Scientist: The target is bacterial large ribosomal subunit protein uL29.

Target sequence: MKWQDMKHLDDAGLKAKCIELRKELMGLRFQRVAGKVEKTHQFRVARRAIAQAKTLLNQRTKTV

Starting minibinder: SLAELARDAKRTAMQSFDVITDPRVPRRGRRELARDVEDFLADLGPEAARRFRRIIAGITSPEEARRGRREFSRLVSGALARAVRAERQ

In silico complex, binder last:
């Protein structure tokens, strides 16, 4: 998920995206642990996107 | 939809739990996956992450693993339901 796409989401959308990204991380790790190849790039992209989404949520919860 | 996402997240979490509690899976991998599950739950609520850690710590037999799985299932469902309700506000 690109940063630009996340900037347009409301709070509900950002929270849903975080859940999606965490699910993806669990899935990638699960596959690696089960003996399948893990794609390191996808893992790093998902972790970065989660950090970005959480940052946006913090900024928005401080504004009215 | 958010409901579909919650169901998918629940399914993935349950699959991960089964790997984490399978002694045939290498310990390093089980610990790494447990960390990912803990992070997922912590995003939903720190209490959920604490309960997960307690469930895992209590598993020393197949019977305890089955009981822990049922507890984890309820834990994840409850945490996801709370996250979904919060988005309505």

The structures here are computed, and every effect on binding is a prediction drawn from them, not a measurement.

What is the verdict on the binder mutations Asp8Ser and Leu44Lys together?

Colleague: Detrimental, by prediction, so the starting design remains the template, the best so far. In it, binder Asp8 only grazes target Lys23, while Leu44 rests on target Ile19. The variant has no reliable pose. A charged lysine may suit that hydrophobic contact poorly, but this round cannot separate the mutations.

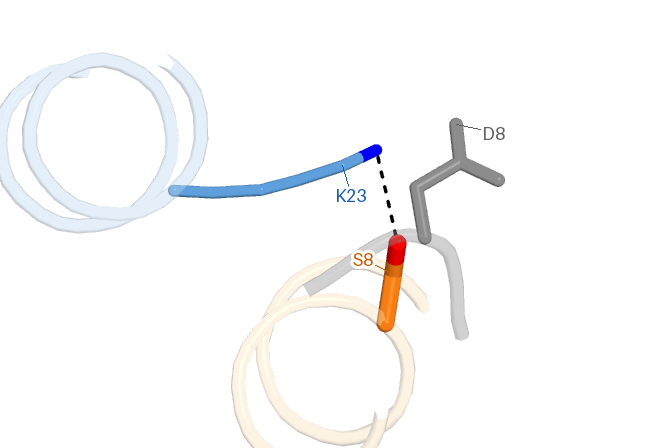
Asp8Ser beside target Lys23, with the old side chain gray, the new one orange and the target's residues blue. In every panel, a dashed line is a polar contact in that particular model; the text goes by what most predictions agree on, which may be fewer bonds.

Scientist: Does Asp36Ile weaken binding?

Colleague: Yes, predicted binding is far weaker. Asp36, on the binder's second helix, lies against target Arg29 and forms a salt bridge with it. Isoleucine cannot pair with that positive charge, which may be why no dependable bound arrangement emerges.

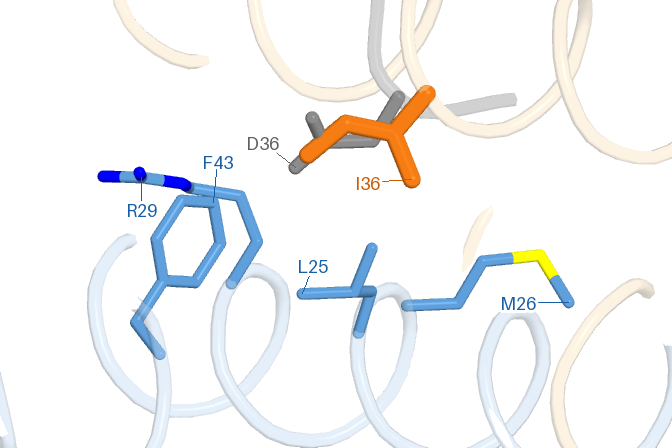
Asp36Ile with target Leu25, Met26, Arg29 and Phe43.

Scientist: Would Asp8Met be preferred over the template?

Colleague: No, neither is predicted to bind better, so Asp8 stays. Methionine reaches from the first helix to lie along target Lys23, which aspartate hardly meets, but the added contact brings no clear benefit.

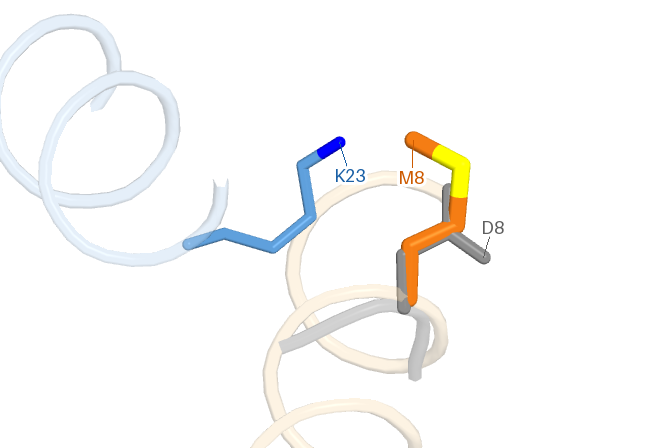
Asp8Met beside target Lys23.

Scientist: What is the verdict on Ala13Leu with Asp39Tyr?

Colleague: The pair is predicted to be detrimental. In the template, Ala13 sits against target Met26 and Asp39 just brushes target Arg22. Both replacements are bulkier and might crowd the interface, but the variant's placement is too uncertain to tell.

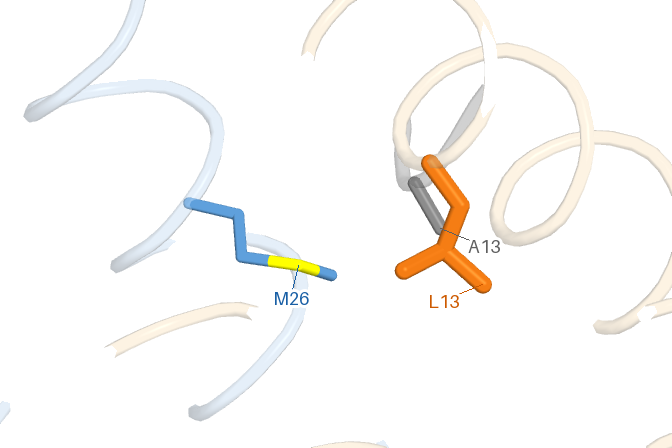
Ala13Leu beside target Met26.

Scientist: Do Ala9Ile and Asp36Leu make a weaker binder?

Colleague: Yes, much weaker in the prediction, with no trustworthy pose. The mutations enlarge Ala9, which touches target Lys23, and remove the charge that pairs with target Arg29. The result resembles Asp36Ile, though Ala9Ile may contribute too.

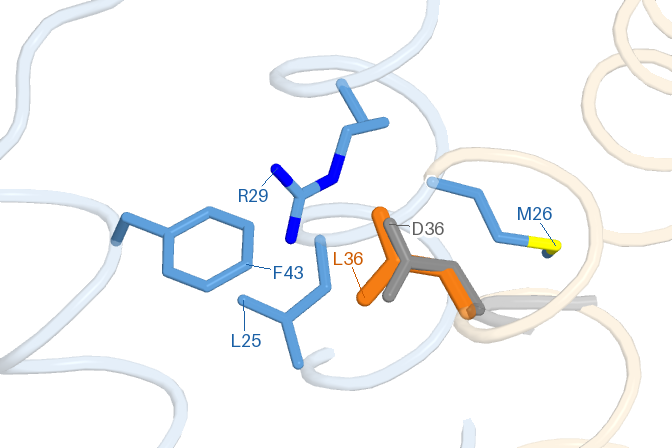
Asp36Leu, overlaid on the template's pose, with target Leu25, Met26, Arg29 and Phe43.

Scientist: Would a variant with Thr12Trp and Glu32Asp be preferred?

Colleague: No, the template is expected to bind far better. Its Thr12 nestles against target Lys23 and Met26, and its Glu32 forms salt bridges with target Arg29 and Arg32. Tryptophan may be too large, or aspartate too short, but the variant cannot be placed reliably enough to say.

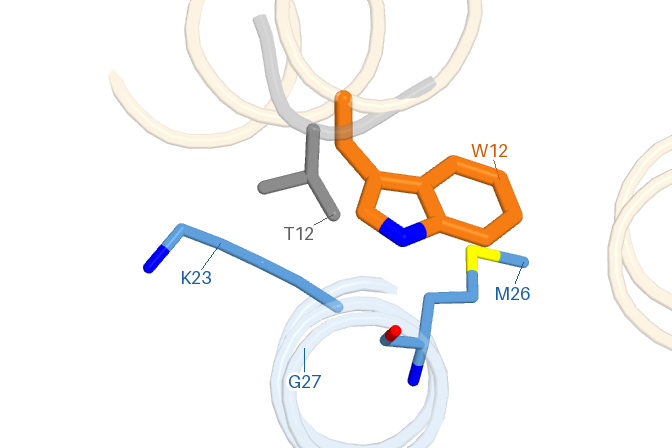
Thr12Trp with target Lys23, Met26 and Gly27.

Scientist: And the verdict on Glu87Leu?

Colleague: Beneficial, by prediction, and it becomes the template. Glu87, on the binder's fourth helix, touches target Ala12 and Lys15 and hydrogen-bonds to the backbone of target Ala16. Leucine gives up that bond and packs against all three, while binder Leu2 loses touch with target Ala16. Two alanines and the hydrocarbon stem of a lysine plausibly suit a nonpolar partner.

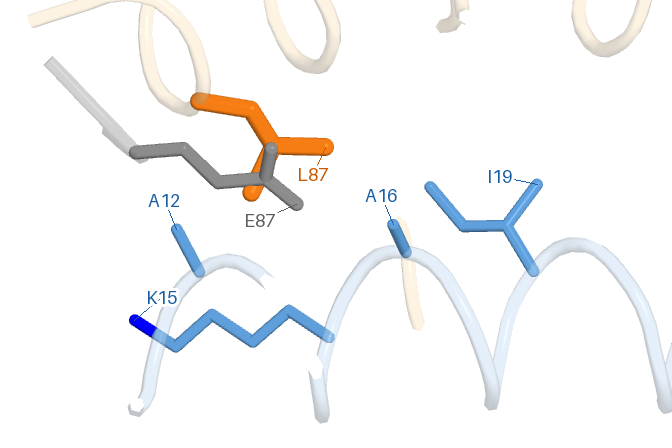
Glu87Leu with target Ala12, Lys15, Ala16 and Ile19.

Scientist: Does Val19Ala weaken this new template?

Colleague: No, modelled binding is stronger, and the mutation is kept. Val19, on the binder's first helix, contacts target Phe30 and Val33. Alanine retains only the Phe30 contact, and Val25 in a binder loop now meets target Val33. The smaller side chain may let that loop settle closer.

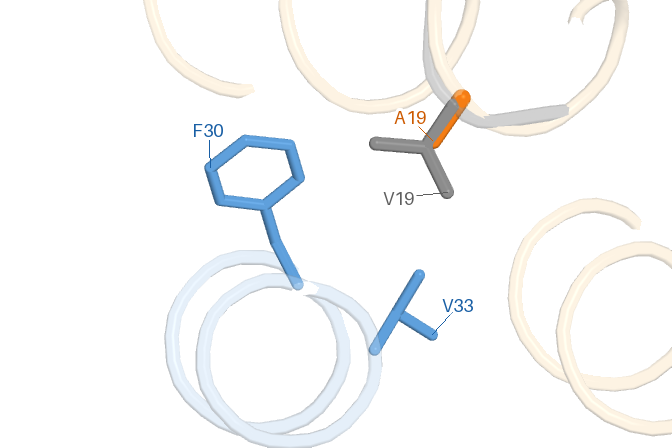
Val19Ala with target Phe30 and Val33.

Scientist: Would Gln15Ile with Ala83Phe be preferred over the template?

Colleague: Yes, it is predicted to bind better, and both mutations carry forward. Binder position 15 rests on target Phe30 either way. On the fourth helix, Ala83 scarcely reaches target Ile19, whereas phenylalanine covers target Lys15, Ala16 and Ile19. Contacts also form between binder Leu5 and target Ala16, and between binder Phe40 and target Ile19. The ring may fill a hydrophobic gap, but this round alone cannot assign credit.

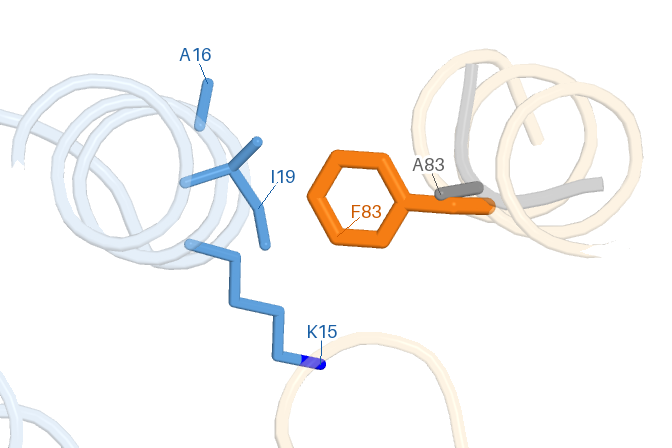
Ala83Phe with target Lys15, Ala16 and Ile19.

Scientist: What is the verdict on Ile15Gln, which reverses one of those?

Colleague: Neutral in the prediction, so the template keeps Ile15. Glutamine leans on target Phe30 as isoleucine does. That suggests Phe83 supplies most of the previous gain.

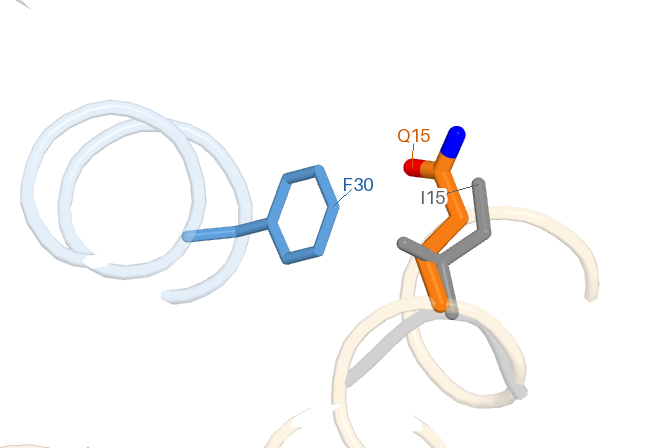
Ile15Gln beside target Phe30.

Scientist: Do Asp43Glu and Phe83Ala weaken binding?

Colleague: No, computed binding is about the same, and the template stands. Ala83 gives up most of the ring's contacts, and binder Phe40 parts from target Ile19. Meanwhile Glu43 preserves the salt bridges to target Arg22 and Lys54 and extends to target Cys18 and Ile19, and binder Asp36 meets target Met26. The gains may offset the losses.

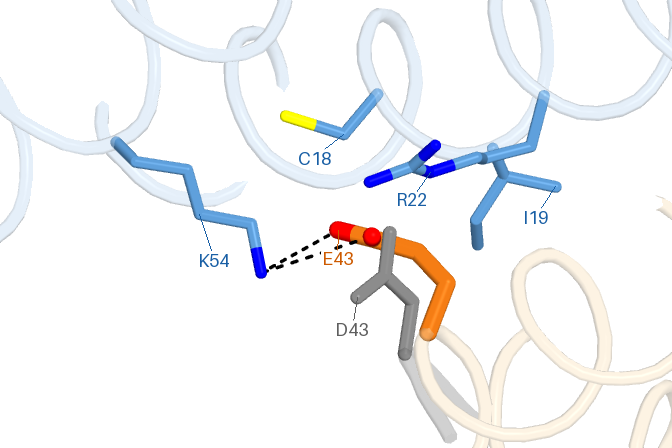
Asp43Glu with target Cys18, Ile19, Arg22 and Lys54.

Scientist: Would Asp8Ser alone be preferred?

Colleague: No, the predictions favor neither, so Asp8 remains. Serine turns a glancing contact with target Lys23 into packing and a hydrogen bond, to no evident advantage. Its tolerance here points to Leu44Lys as the likelier problem in the first round, although the template has since changed.

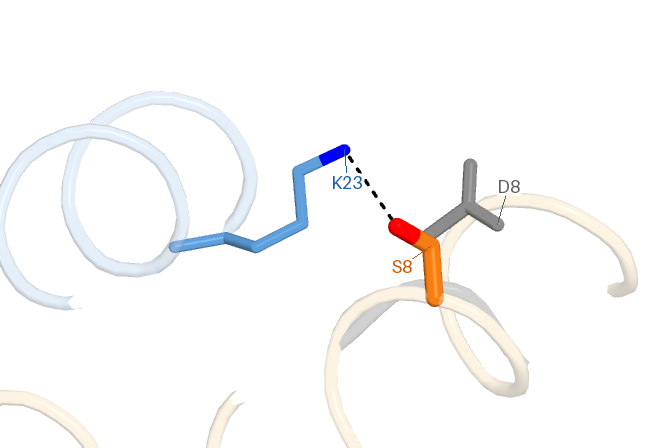
Asp8Ser beside target Lys23.

Scientist: What is the verdict on Asp43Glu with Leu44Val?

Colleague: Detrimental to predicted binding. Glu43 again keeps its salt bridges and adds target Cys18 and Ile19, and binder Asp36 again meets target Met26. Valine still touches target Ile19, as leucine does, so the contacts do not explain the drop. The shorter, beta-branched valine may fit less snugly or support the helix less well.

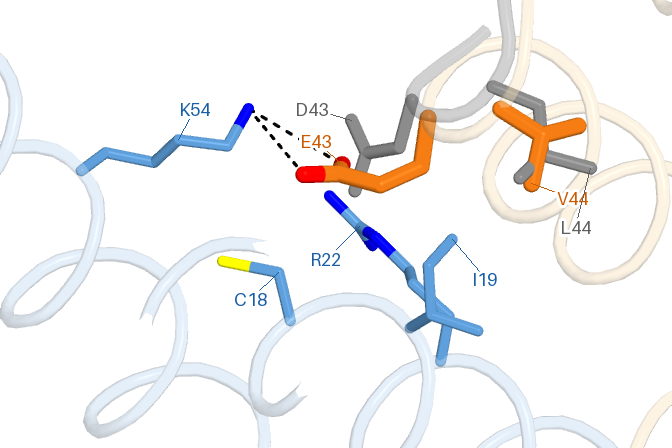
Asp43Glu and Leu44Val with target Cys18, Ile19, Arg22 and Lys54.

Scientist: Does Asp36Asn make the binder weaker?

Colleague: Yes, it is predicted to be weaker. Asparagine hydrogen-bonds to the backbone of target Leu25 and touches target Met26, but the salt bridge from this position to target Arg29 disappears, as does the one between binder Glu32 and target Arg32. Since asparagine is nearly the same size as aspartate, the charge seems to be what matters.

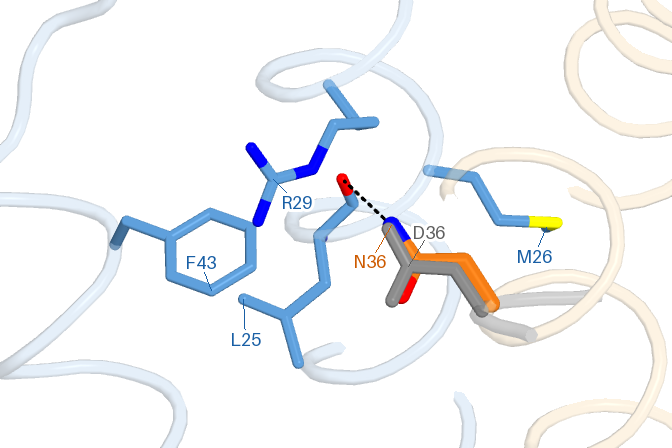
Asp36Asn with target Leu25, Met26, Arg29 and Phe43.

Scientist: Would Ile15Ala with Phe83Gln be preferred?

Colleague: No, the template has better computed binding. Ala15 still reaches target Phe30, but Gln83 keeps only target Ile19, letting go of target Lys15 and Ala16. Binder Leu5 also loses target Ala16, and binder Phe40 loses target Ile19. Reduced nonpolar coverage is a plausible cause, though either mutation could contribute.

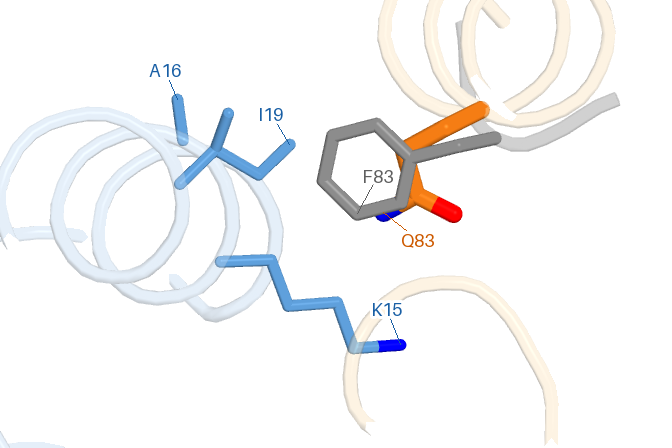
Phe83Gln with target Lys15, Ala16 and Ile19.

Scientist: What is the verdict on Phe40Gly?

Colleague: Highly detrimental, by prediction, with no convincing pose. From the binder's second helix, Phe40 spans target Ile19, Arg22 and Met26 in the middle of the site. Glycine probably leaves a cavity there and may also loosen the helix.

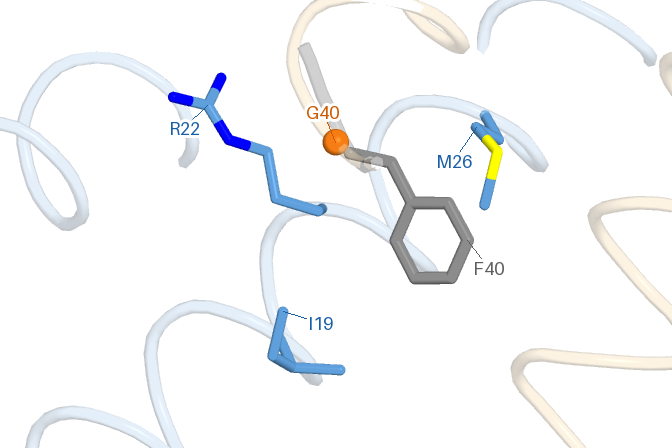
Phe40Gly, overlaid on the template's pose, with target Ile19, Arg22 and Met26.

Scientist: Does Asp36Ser weaken binding?

Colleague: Yes, the expected loss is large. Serine touches target Met26 but has no salt bridge to target Arg29. The binder shifts position, and its Leu5 comes away from target Ala16 and Ile19. The charge pair may therefore help hold the whole binder in register.

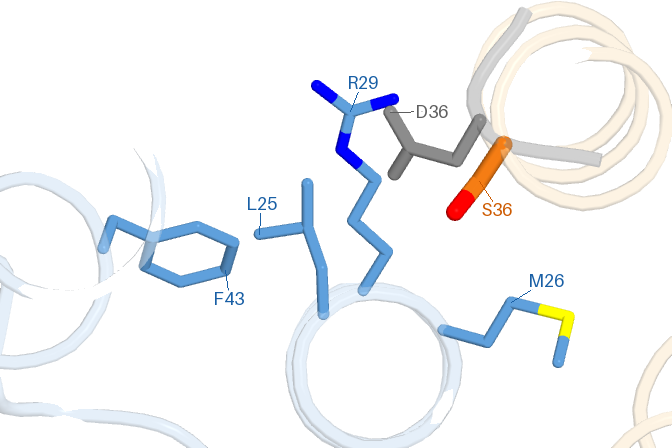
Asp36Ser with target Leu25, Met26, Arg29 and Phe43.

Scientist: Would Asp36Met be preferred over the template?

Colleague: No, the template is predicted to bind better. Methionine lies against target Leu25, Met26, Arg29 and Phe43. That packing may soften the loss compared with serine, but it apparently cannot replace aspartate's salt bridge.

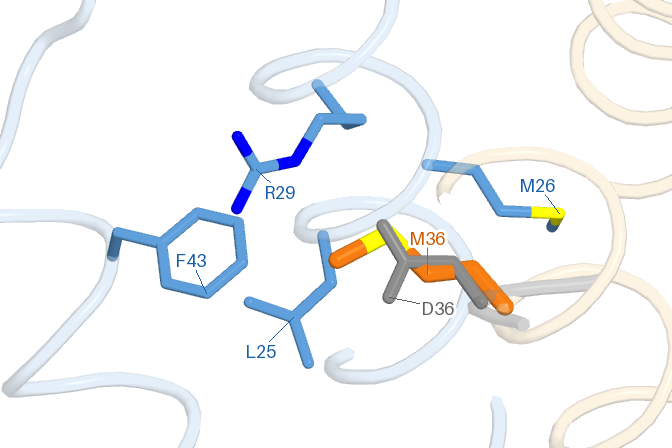
Asp36Met with target Leu25, Met26, Arg29 and Phe43.

Scientist: What is the verdict on Leu5Thr?

Colleague: Neutral as modelled, so Leu5 stays. Near the start of the first helix, leucine contacts target Ala16, Ile19 and Glu20, while threonine keeps only Glu20. Binder Val25, Val37 and Asp39 also lose their contacts with target Val33, Met26 and Arg22, respectively. The contacts do not explain why this costs so little.

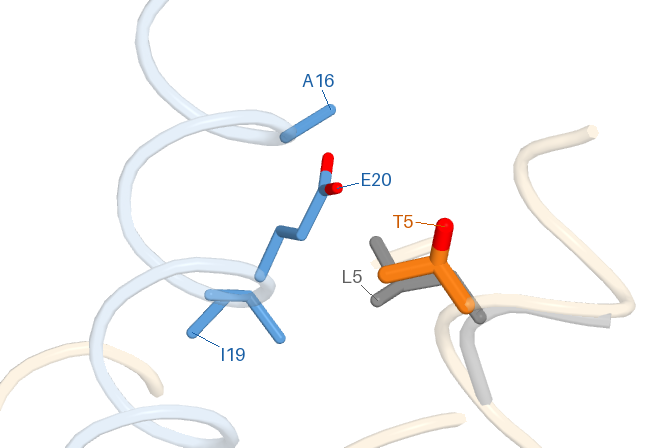
Leu5Thr with target Ala16, Ile19 and Glu20.

Scientist: Which design is best overall?

Colleague: The template carrying Gln15Ile, Val19Ala, Ala83Phe and Glu87Leu. It is predicted to bind far better than the starting design, and its interface is modelled with confidence.

Its sequence: SLAELARDAKRTAMISFDAITDPRVPRRGRRELARDVEDFLADLGPEAARRFRRIIAGITSPEEARRGRREFSRLVSGALARFVRALRQ

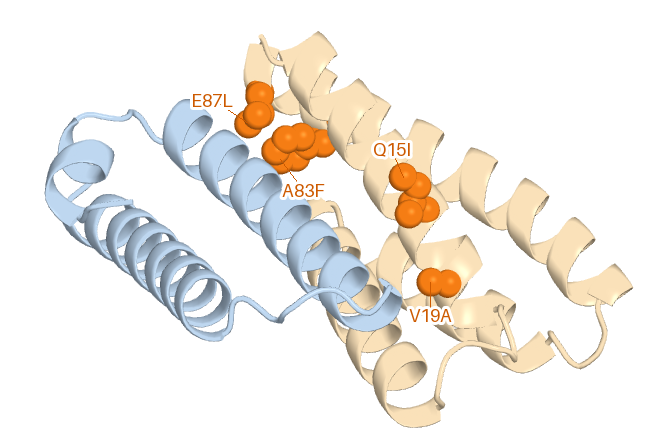
The whole final complex, with the target pale blue, the binder pale orange and the side chains that differ from the start as orange spheres.

Scientist: So what does this target want from a binder?

Colleague: The predictions favor acidic side chains facing the target's basic ones, with hydrophobic packing in between. The clearest case is binder Asp36 against target Arg29, where every replacement tried does worse, even those that add contacts. Binder Glu32 pairs with target Arg29 and Arg32, and binder Asp43 with target Arg22 and Lys54, though neither is mutated alone. On the same helix, the predictions favor the large ring of Phe40 across target Ile19, Arg22 and Met26, and probably leucine at 44.

On the binder's fourth helix, they favor sizeable nonpolar residues, Leu87 and apparently Phe83, over target Ala12, Lys15, Ala16 and Ile19. At binder position 19, by target Phe30, the smaller alanine is preferred to valine. Binder positions 5, 8 and 15 tolerate the single mutations tried.

The predictions argue most firmly against removing the charge at binder position 36 or cutting Phe40 down to glycine. Paired mutations also suggest avoiding lysine or valine at binder position 44, a shorter acid at 32, and added bulk at 9, 12, 13 or 39.